Antibody recognition of a Rhynchospora X8 domain-containing protein

A glutamate projects from a helix of the target, an X8 domain-containing protein from Rhynchospora. Beside it lies a phenylalanine, and a nearby loop carries an aspartate. The binder is an antibody Fv that meets this site with its heavy-chain loops.

Target sequence: MAYCNISFVIVLVSFLSGGTTRLINGESVQKTWCVAKPNVSETTLMNNIEFGCSKVNCSPIDQGGSCYEPDNYVAQASVVMNLYYQAAGGGSWDCDFGGTGLITTTDPSYGTCHYV

Starting design: VH: EVQLLESGGGLVQPGGSLRLSCAASGFNFRRLSMSWVRQAPGKGLEWVSSISQDSSLIYYADSVKGRFTISRDNSKNTLYLQMNSLRAEDTAVYYCARLDIDVRIGGHGIQVWGQGTTVTVSS VL: QAVLTQPASLSASPGASASLTCTLRSGISVGSESIYWYQQKPGSPPQYLLRYYSDSDKQQGSGVPSRFSGSKDASANAGILLISGLQSEDEADYYCMIDLNGRLVFGGGTKLTVL

Structure prediction before any mutation:
Amino acid sequence: MAYCNISFVIVLVSFLSGGTTRLINGESVQKTWCVAKPNVSETTLMNNIEFGCSKVNCSPIDQGGSCYEPDNYVAQASVVMNLYYQAAGGGSWDCDFGGTGLITTTDPSYGTCHYV
Amino acid sequence: EVQLLESGGGLVQPGGSLRLSCAASGFNFRRLSMSWVRQAPGKGLEWVSSISQDSSLIYYADSVKGRFTISRDNSKNTLYLQMNSLRAEDTAVYYCARLDIDVRIGGHGIQVWGQGTTVTVSS
Amino acid sequence: QAVLTQPASLSASPGASASLTCTLRSGISVGSESIYWYQQKPGSPPQYLLRYYSDSDKQQGSGVPSRFSGSKDASANAGILLISGLQSEDEADYYCMIDLNGRLVFGGGTKLTVL
């Protein structure tokens, strides 16, 4: 079913103009991403990268990948955390990462790096 | 397929040296922590050493500290163990291991094991 | 006192269940640890079976039958590997392991005999 309740969709679009909306069972659902919280230690960011790269294909953050730059742990961890989050189904627990994940409704994509 | 292929084992006299290598394939080696684990004949498993993805965190068992050096070359997908001042009690099968992290508690376990390479320290 | 204590041997009949214990020493709470389990058959490297932290935080190794499961007994301060529906190929050595601040610590292993 491609169509939703128009009044509900209009209200959601008005409040979430910077976000992506998708339909599940005919109801609109706010698109979300998982990124690293501010001030996470480099050791913890490295652990999050290690976890994600053991579960999903993390080639986007490798040399030559669309998300390789900037070459720092915060940017790379956020990409990998989101790859895992989306692959696991996007539940709030999939962005926990030991309390270091932040769910955002703002598309964190930049330059050539397009978050899924 | 994920593969860990150890080499460099052999017979060596006490006080001698050996360098073990582990060639890794089928996964993103540079993004994962690695370990060496050994097993003396007829004995249990004994952890030897672990190294983080960028070599910034390195751990050794007390029994090998100061004699063994773990290292990695991420451009060659290869893990190394330099073993110096070898003793009879270092005789074992040495396994290369790929670690998996538990981010909730910050700990590692071994997910993938190599086939092992045999080191014999004997006069 | 050993960090992890496993019974040296255990026997059970085909089709029965075996419960392999891994007891942590005083001062280390089983509730705070992920317990990793490995199977090793003669002449072969160990193989990863599973990890258990809680019912909502656990992992089965690739290709490991669901008759292998993990749990904890908090009153005994122990991790448990349960093998149900024992088969002859389950005869092996079983090791538990925990990570103590970057140091991986194995139990002494349990030899399981299926008779």

All structures here are predicted, and every effect on binding is computed from them rather than measured. HC and LC mark the binder's heavy and light chains, and residues without a prefix belong to the target. Numbering is sequential along each chain. Each round modifies the incumbent, the best design so far, and edits carry forward only when the variant replaces it.

Round 1. HC S33A removes a hydroxyl from CDR-H1, where the serine hydrogen-bonds to the target's helical glutamate, E50, through both side chain and backbone. Predicted affinity falls sharply. The variant has no reliable placement on the target. Since alanine adds no bulk, the likely cause is the loss of the hydroxyl's bond to the carboxylate.

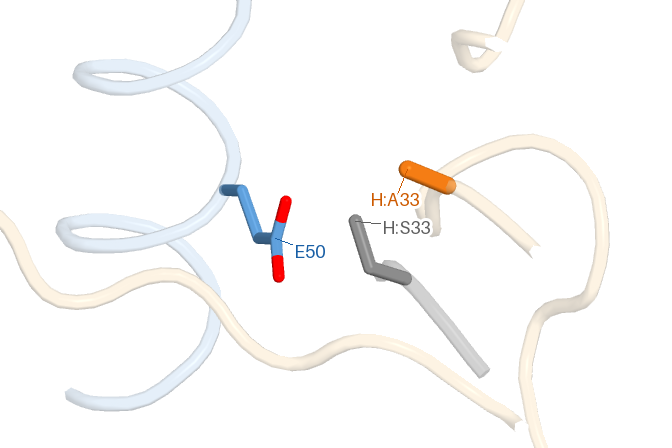
HC S33A beside target E50, with the old side chain in gray, the new one in orange and the target in blue. These views use one predicted model apiece and draw its polar contacts as dashes; the text goes by what most predictions agree on, which may be fewer bonds.

Round 2. In CDR-H2, HC Q53R replaces a glutamine that rests against M46 and hydrogen-bonds to its backbone. The variant underperforms in silico. No dependable binding geometry emerges, so it is only an inference that the shorter, neutral amide fits this spot better.

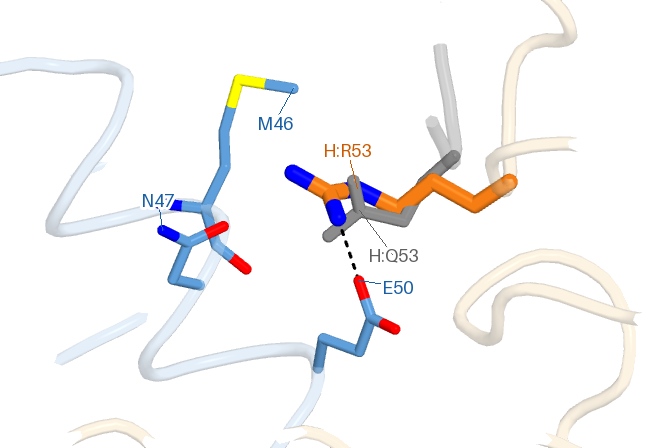
HC Q53R with target M46, N47 and E50.

Round 3. HC I101L moves the branch point of a CDR-H3 side chain that lies across N47, E50 and F51. The result is expected to be a much weaker binder, and its position on the target is uncertain. The isomers are similar in size and hydrophobicity, which suggests that this stretch of helix discriminates by shape.

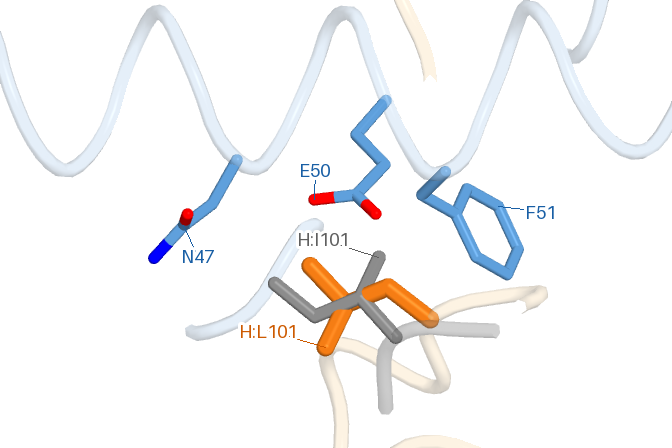
HC I101L with target N47, E50 and F51.

Round 4. HC S33I replaces the serine bonded to E50, while HC S52T alters a CDR-H2 residue that only grazes M46. The pair underperforms badly in silico, yielding no trustworthy complex. Isoleucine, like alanine, lacks the hydroxyl, which could explain the loss without any contribution from the threonine.

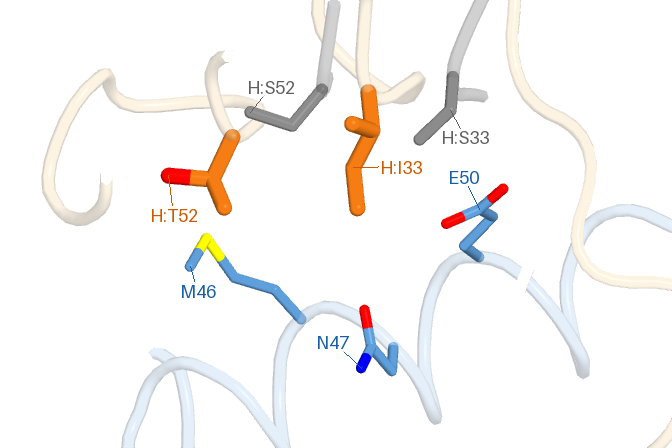
HC S33I and HC S52T with target M46, N47 and E50.

Round 5. HC S33R puts a positive charge in place of the same E50 partner, and HC D54Y removes a CDR-H2 aspartate that hydrogen-bonds to Y73. Predicted affinity drops steeply, and the new contacts cannot be assigned. Arginine complements glutamate in charge, but may be too long for a place where serine already reaches it. The tyrosine's share is unknown.

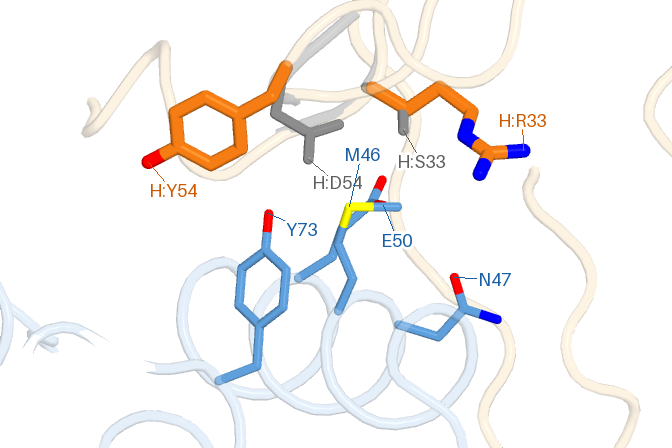
HC S33R and HC D54Y, overlaid on the earlier pose, with target M46, N47, E50 and Y73.

Round 6. HC R31E reverses the charge of a CDR-H1 arginine that touches C53 and I61, bonds to the I61 backbone and forms a salt bridge with D62. With it comes HC S33F, opposite E50. Far weaker binding is expected, and no convincing pose is found. Repulsion from D62 and a bulky ring in place of the hydroxyl are both plausible causes.

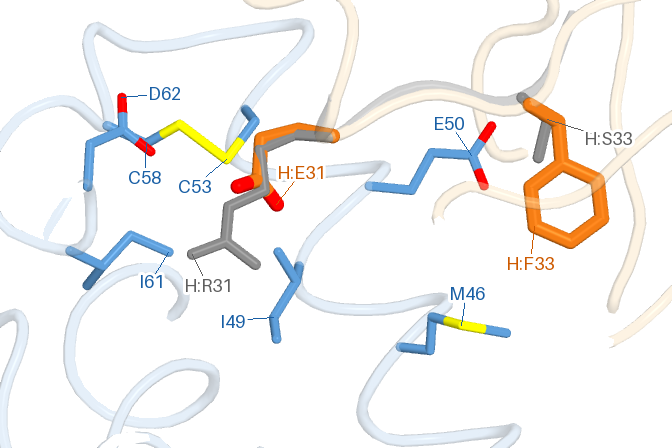
HC R31E and HC S33F with target E50, C53, I61 and D62.

Round 7. HC R31Y exchanges that arginine, with its contacts to C53, I61 and D62, for an aromatic residue. LC L100Q changes a CDR-L3 position with no lasting target contact. Predicted affinity rises, and both edits enter the incumbent. The tyrosine gives up the salt bridge but keeps the bond to the I61 backbone and nestles among I49, C53, I61 and D62. Nearby, HC N28 gains hydrogen bonds to S59 and the C58 backbone, and HC L32 trades E50 for C53. LC Q100 still makes no steady contact, so the ring's broader packing is the likelier explanation, although neither edit is tested alone.

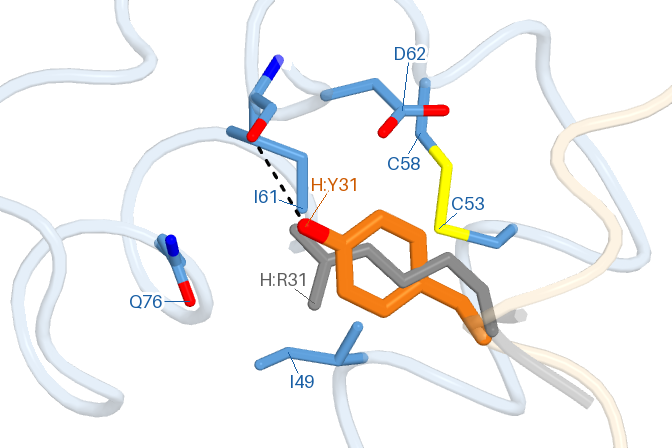
HC R31Y with target I49, C53, I61, D62 and Q76.

Round 8. HC N28L removes the CDR-H1 amide that hydrogen-bonds to C58, S59 and D62, and HC L99R changes a CDR-H3 leucine at the fringe of E50. The variant underperforms the incumbent by a wide margin in silico. The antibody shifts on the target, and neither new side chain holds a contact. Lost polar anchoring, a poorly accommodated arginine, or both may be responsible.

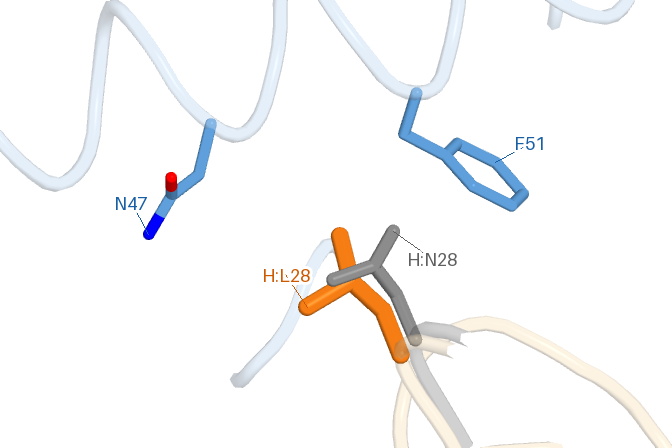
HC N28L, with the earlier binder overlaid on the new pose, and target N47 and F51.

Round 9. HC L32S shortens a CDR-H1 side chain lying against C53 and S54, while HC V103I enlarges a CDR-H3 valine touching F51 and F97. The combination is expected to be a weaker binder. HC S32 merely brushes E50, and HC I103 meets N47 and F51. HC R30 gains a salt bridge to D71, but HC N28 loses its side-chain bond to S59 and HC Y31 loses contact with D62. Lost leucine packing may be the cost, though this round alone cannot separate the edits.

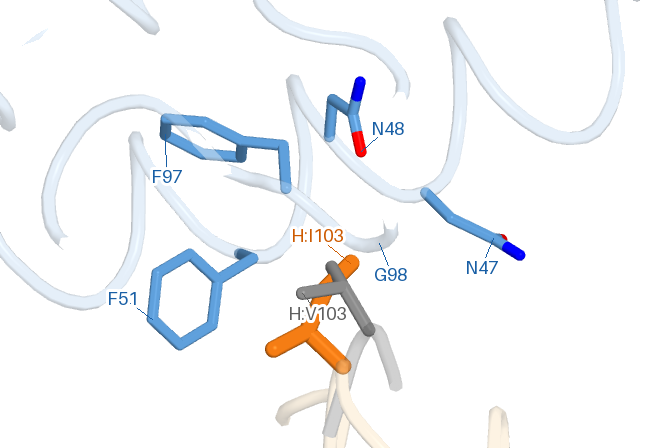
HC V103I with target N47, F51 and F97.

Round 10. HC L32K places a charge where leucine covers C53 and S54, and HC Q53E places another where glutamine now only skims M46 and E50. There is a large fall in predicted affinity, with no credible docking. Lysine may suit the leucine's packing site poorly, and the new carboxylate may repel E50.

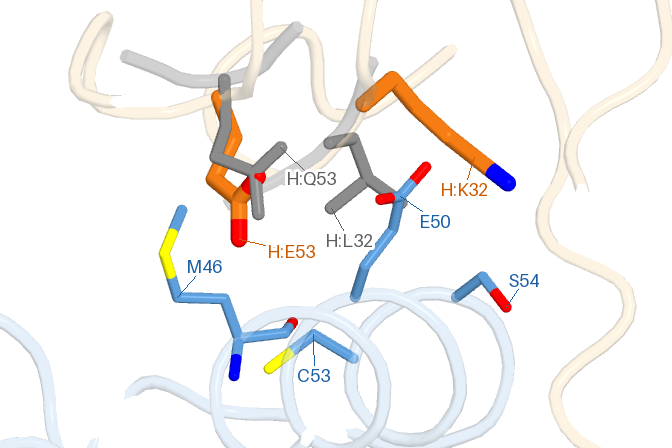
HC L32K and HC Q53E with target M46, E50, C53 and S54.

Round 11. HC V103I is made alone, replacing the valine next to F51 and F97. It outperforms the incumbent in silico and is carried forward. The isoleucine keeps F51 and exchanges F97 for N47, so its extra carbon probably improves the fit along the helix. This also points to HC L32S as the liability in round 9, where it masked a useful edit.

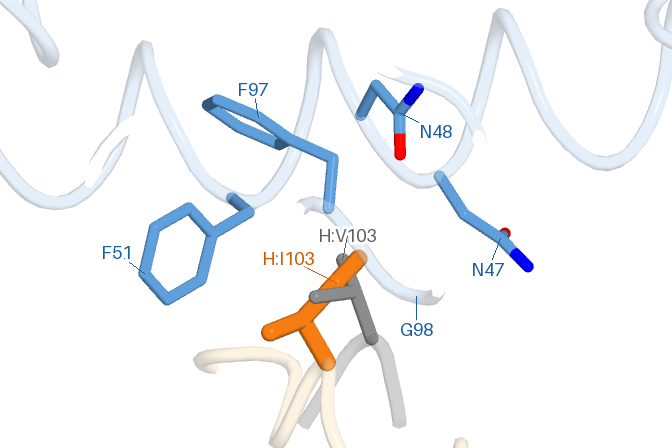
HC V103I with target N47, N48, F51 and F97.

Round 12. HC N28L and HC S33F make polar CDR-H1 positions hydrophobic. The asparagine bonds to D62 and the backbone of C58 and S59, and the serine bonds to E50. A much weaker binder is expected, and the complex is too uncertain to read. Neither new side chain can hydrogen-bond, a likely handicap that fits the earlier results at both positions.

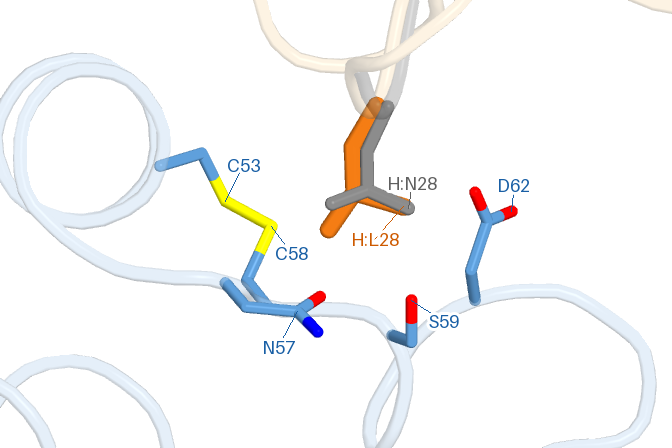
HC N28L, overlaid on the earlier pose, with target C58, S59 and D62.

Round 13. HC Q53R and HC I101L are combined, replacing the glutamine bonded to the M46 backbone and the isoleucine spanning N47, E50 and F51. Predicted affinity falls. The arginine stays against M46 and forms a salt bridge with E50, but loses the backbone bond. The new leucine no longer reaches F51, while HC L32 regains contact with E50. The added ion pair apparently fails to repay the lost hydrogen bond and aromatic contact.

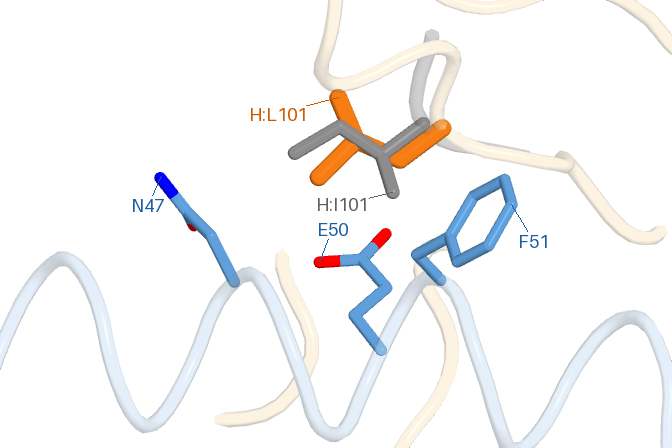
HC I101L shown against target N47, E50 and F51.

Round 14. HC N28S shortens the residue bonded to C58, S59 and D62. In CDR-H3, HC G107R replaces a glycine with no stable contact, and HC H108R replaces a histidine hydrogen-bonded to E50. The variant is expected to be a stronger binder and becomes the incumbent. HC R108 forms a salt bridge with E50 and a hydrogen bond with N47, whereas HC R107 finds no regular partner. HC S28 touches and bonds to D62 alone. HC D54 gains contact with M46, and HC Y31 loses contact with D62. Charge pairing at E50 is a plausible source of the gain, but the edits are not separated.

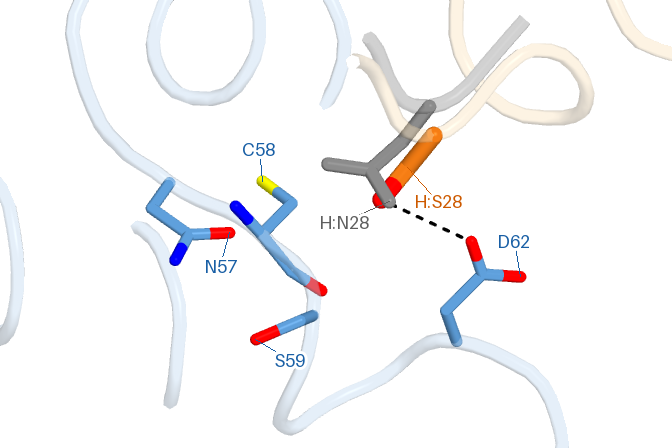
HC N28S with target C58, S59 and D62.

The best design overall is that of round 14, carrying HC N28S, HC R31Y, HC V103I, HC G107R, HC H108R and LC L100Q. It far outperforms the starting design in silico, although its modelled interface is only moderately certain.

Final design: VH: EVQLLESGGGLVQPGGSLRLSCAASGFSFRYLSMSWVRQAPGKGLEWVSSISQDSSLIYYADSVKGRFTISRDNSKNTLYLQMNSLRAEDTAVYYCARLDIDIRIGRRGIQVWGQGTTVTVSS VL: QAVLTQPASLSASPGASASLTCTLRSGISVGSESIYWYQQKPGSPPQYLLRYYSDSDKQQGSGVPSRFSGSKDASANAGILLISGLQSEDEADYYCMIDQNGRLVFGGGTKLTVL

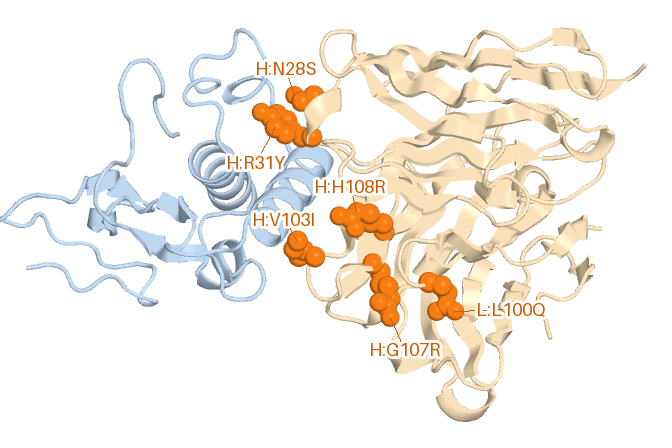
The final complex, with the target in pale blue, the binder in pale orange and side chains that differ from the start as orange spheres.

The predictions favor a binder that surrounds E50 with well-placed hydrogen-bond donors: a small serine at HC 33, a neutral glutamine at HC 53 that also holds the M46 backbone, and an arginine at HC 108. Around this polar center they favor closely fitted hydrophobic residues, with isoleucine at HC 101 and HC 103 against N47 and F51, and leucine at HC 32 over C53 and S54. In the best model, tyrosine at HC 31 fills the patch formed by I49, C53, I61 and Q76, a small polar residue at HC 28 bonds to D62, and HC R30 reaches Y68 and D71.

They disfavor every tested replacement of HC S33, arginine at HC 53, leucine at HC 101 and serine at HC 32. Leucine at HC 28 and new charges at HC 32 or HC 99 are also suspect, as is glutamate at HC 31 or HC 53, though these appear only alongside other edits. Positive charge near E50 seems useful only where it preserves the surrounding hydrogen bonds and packing.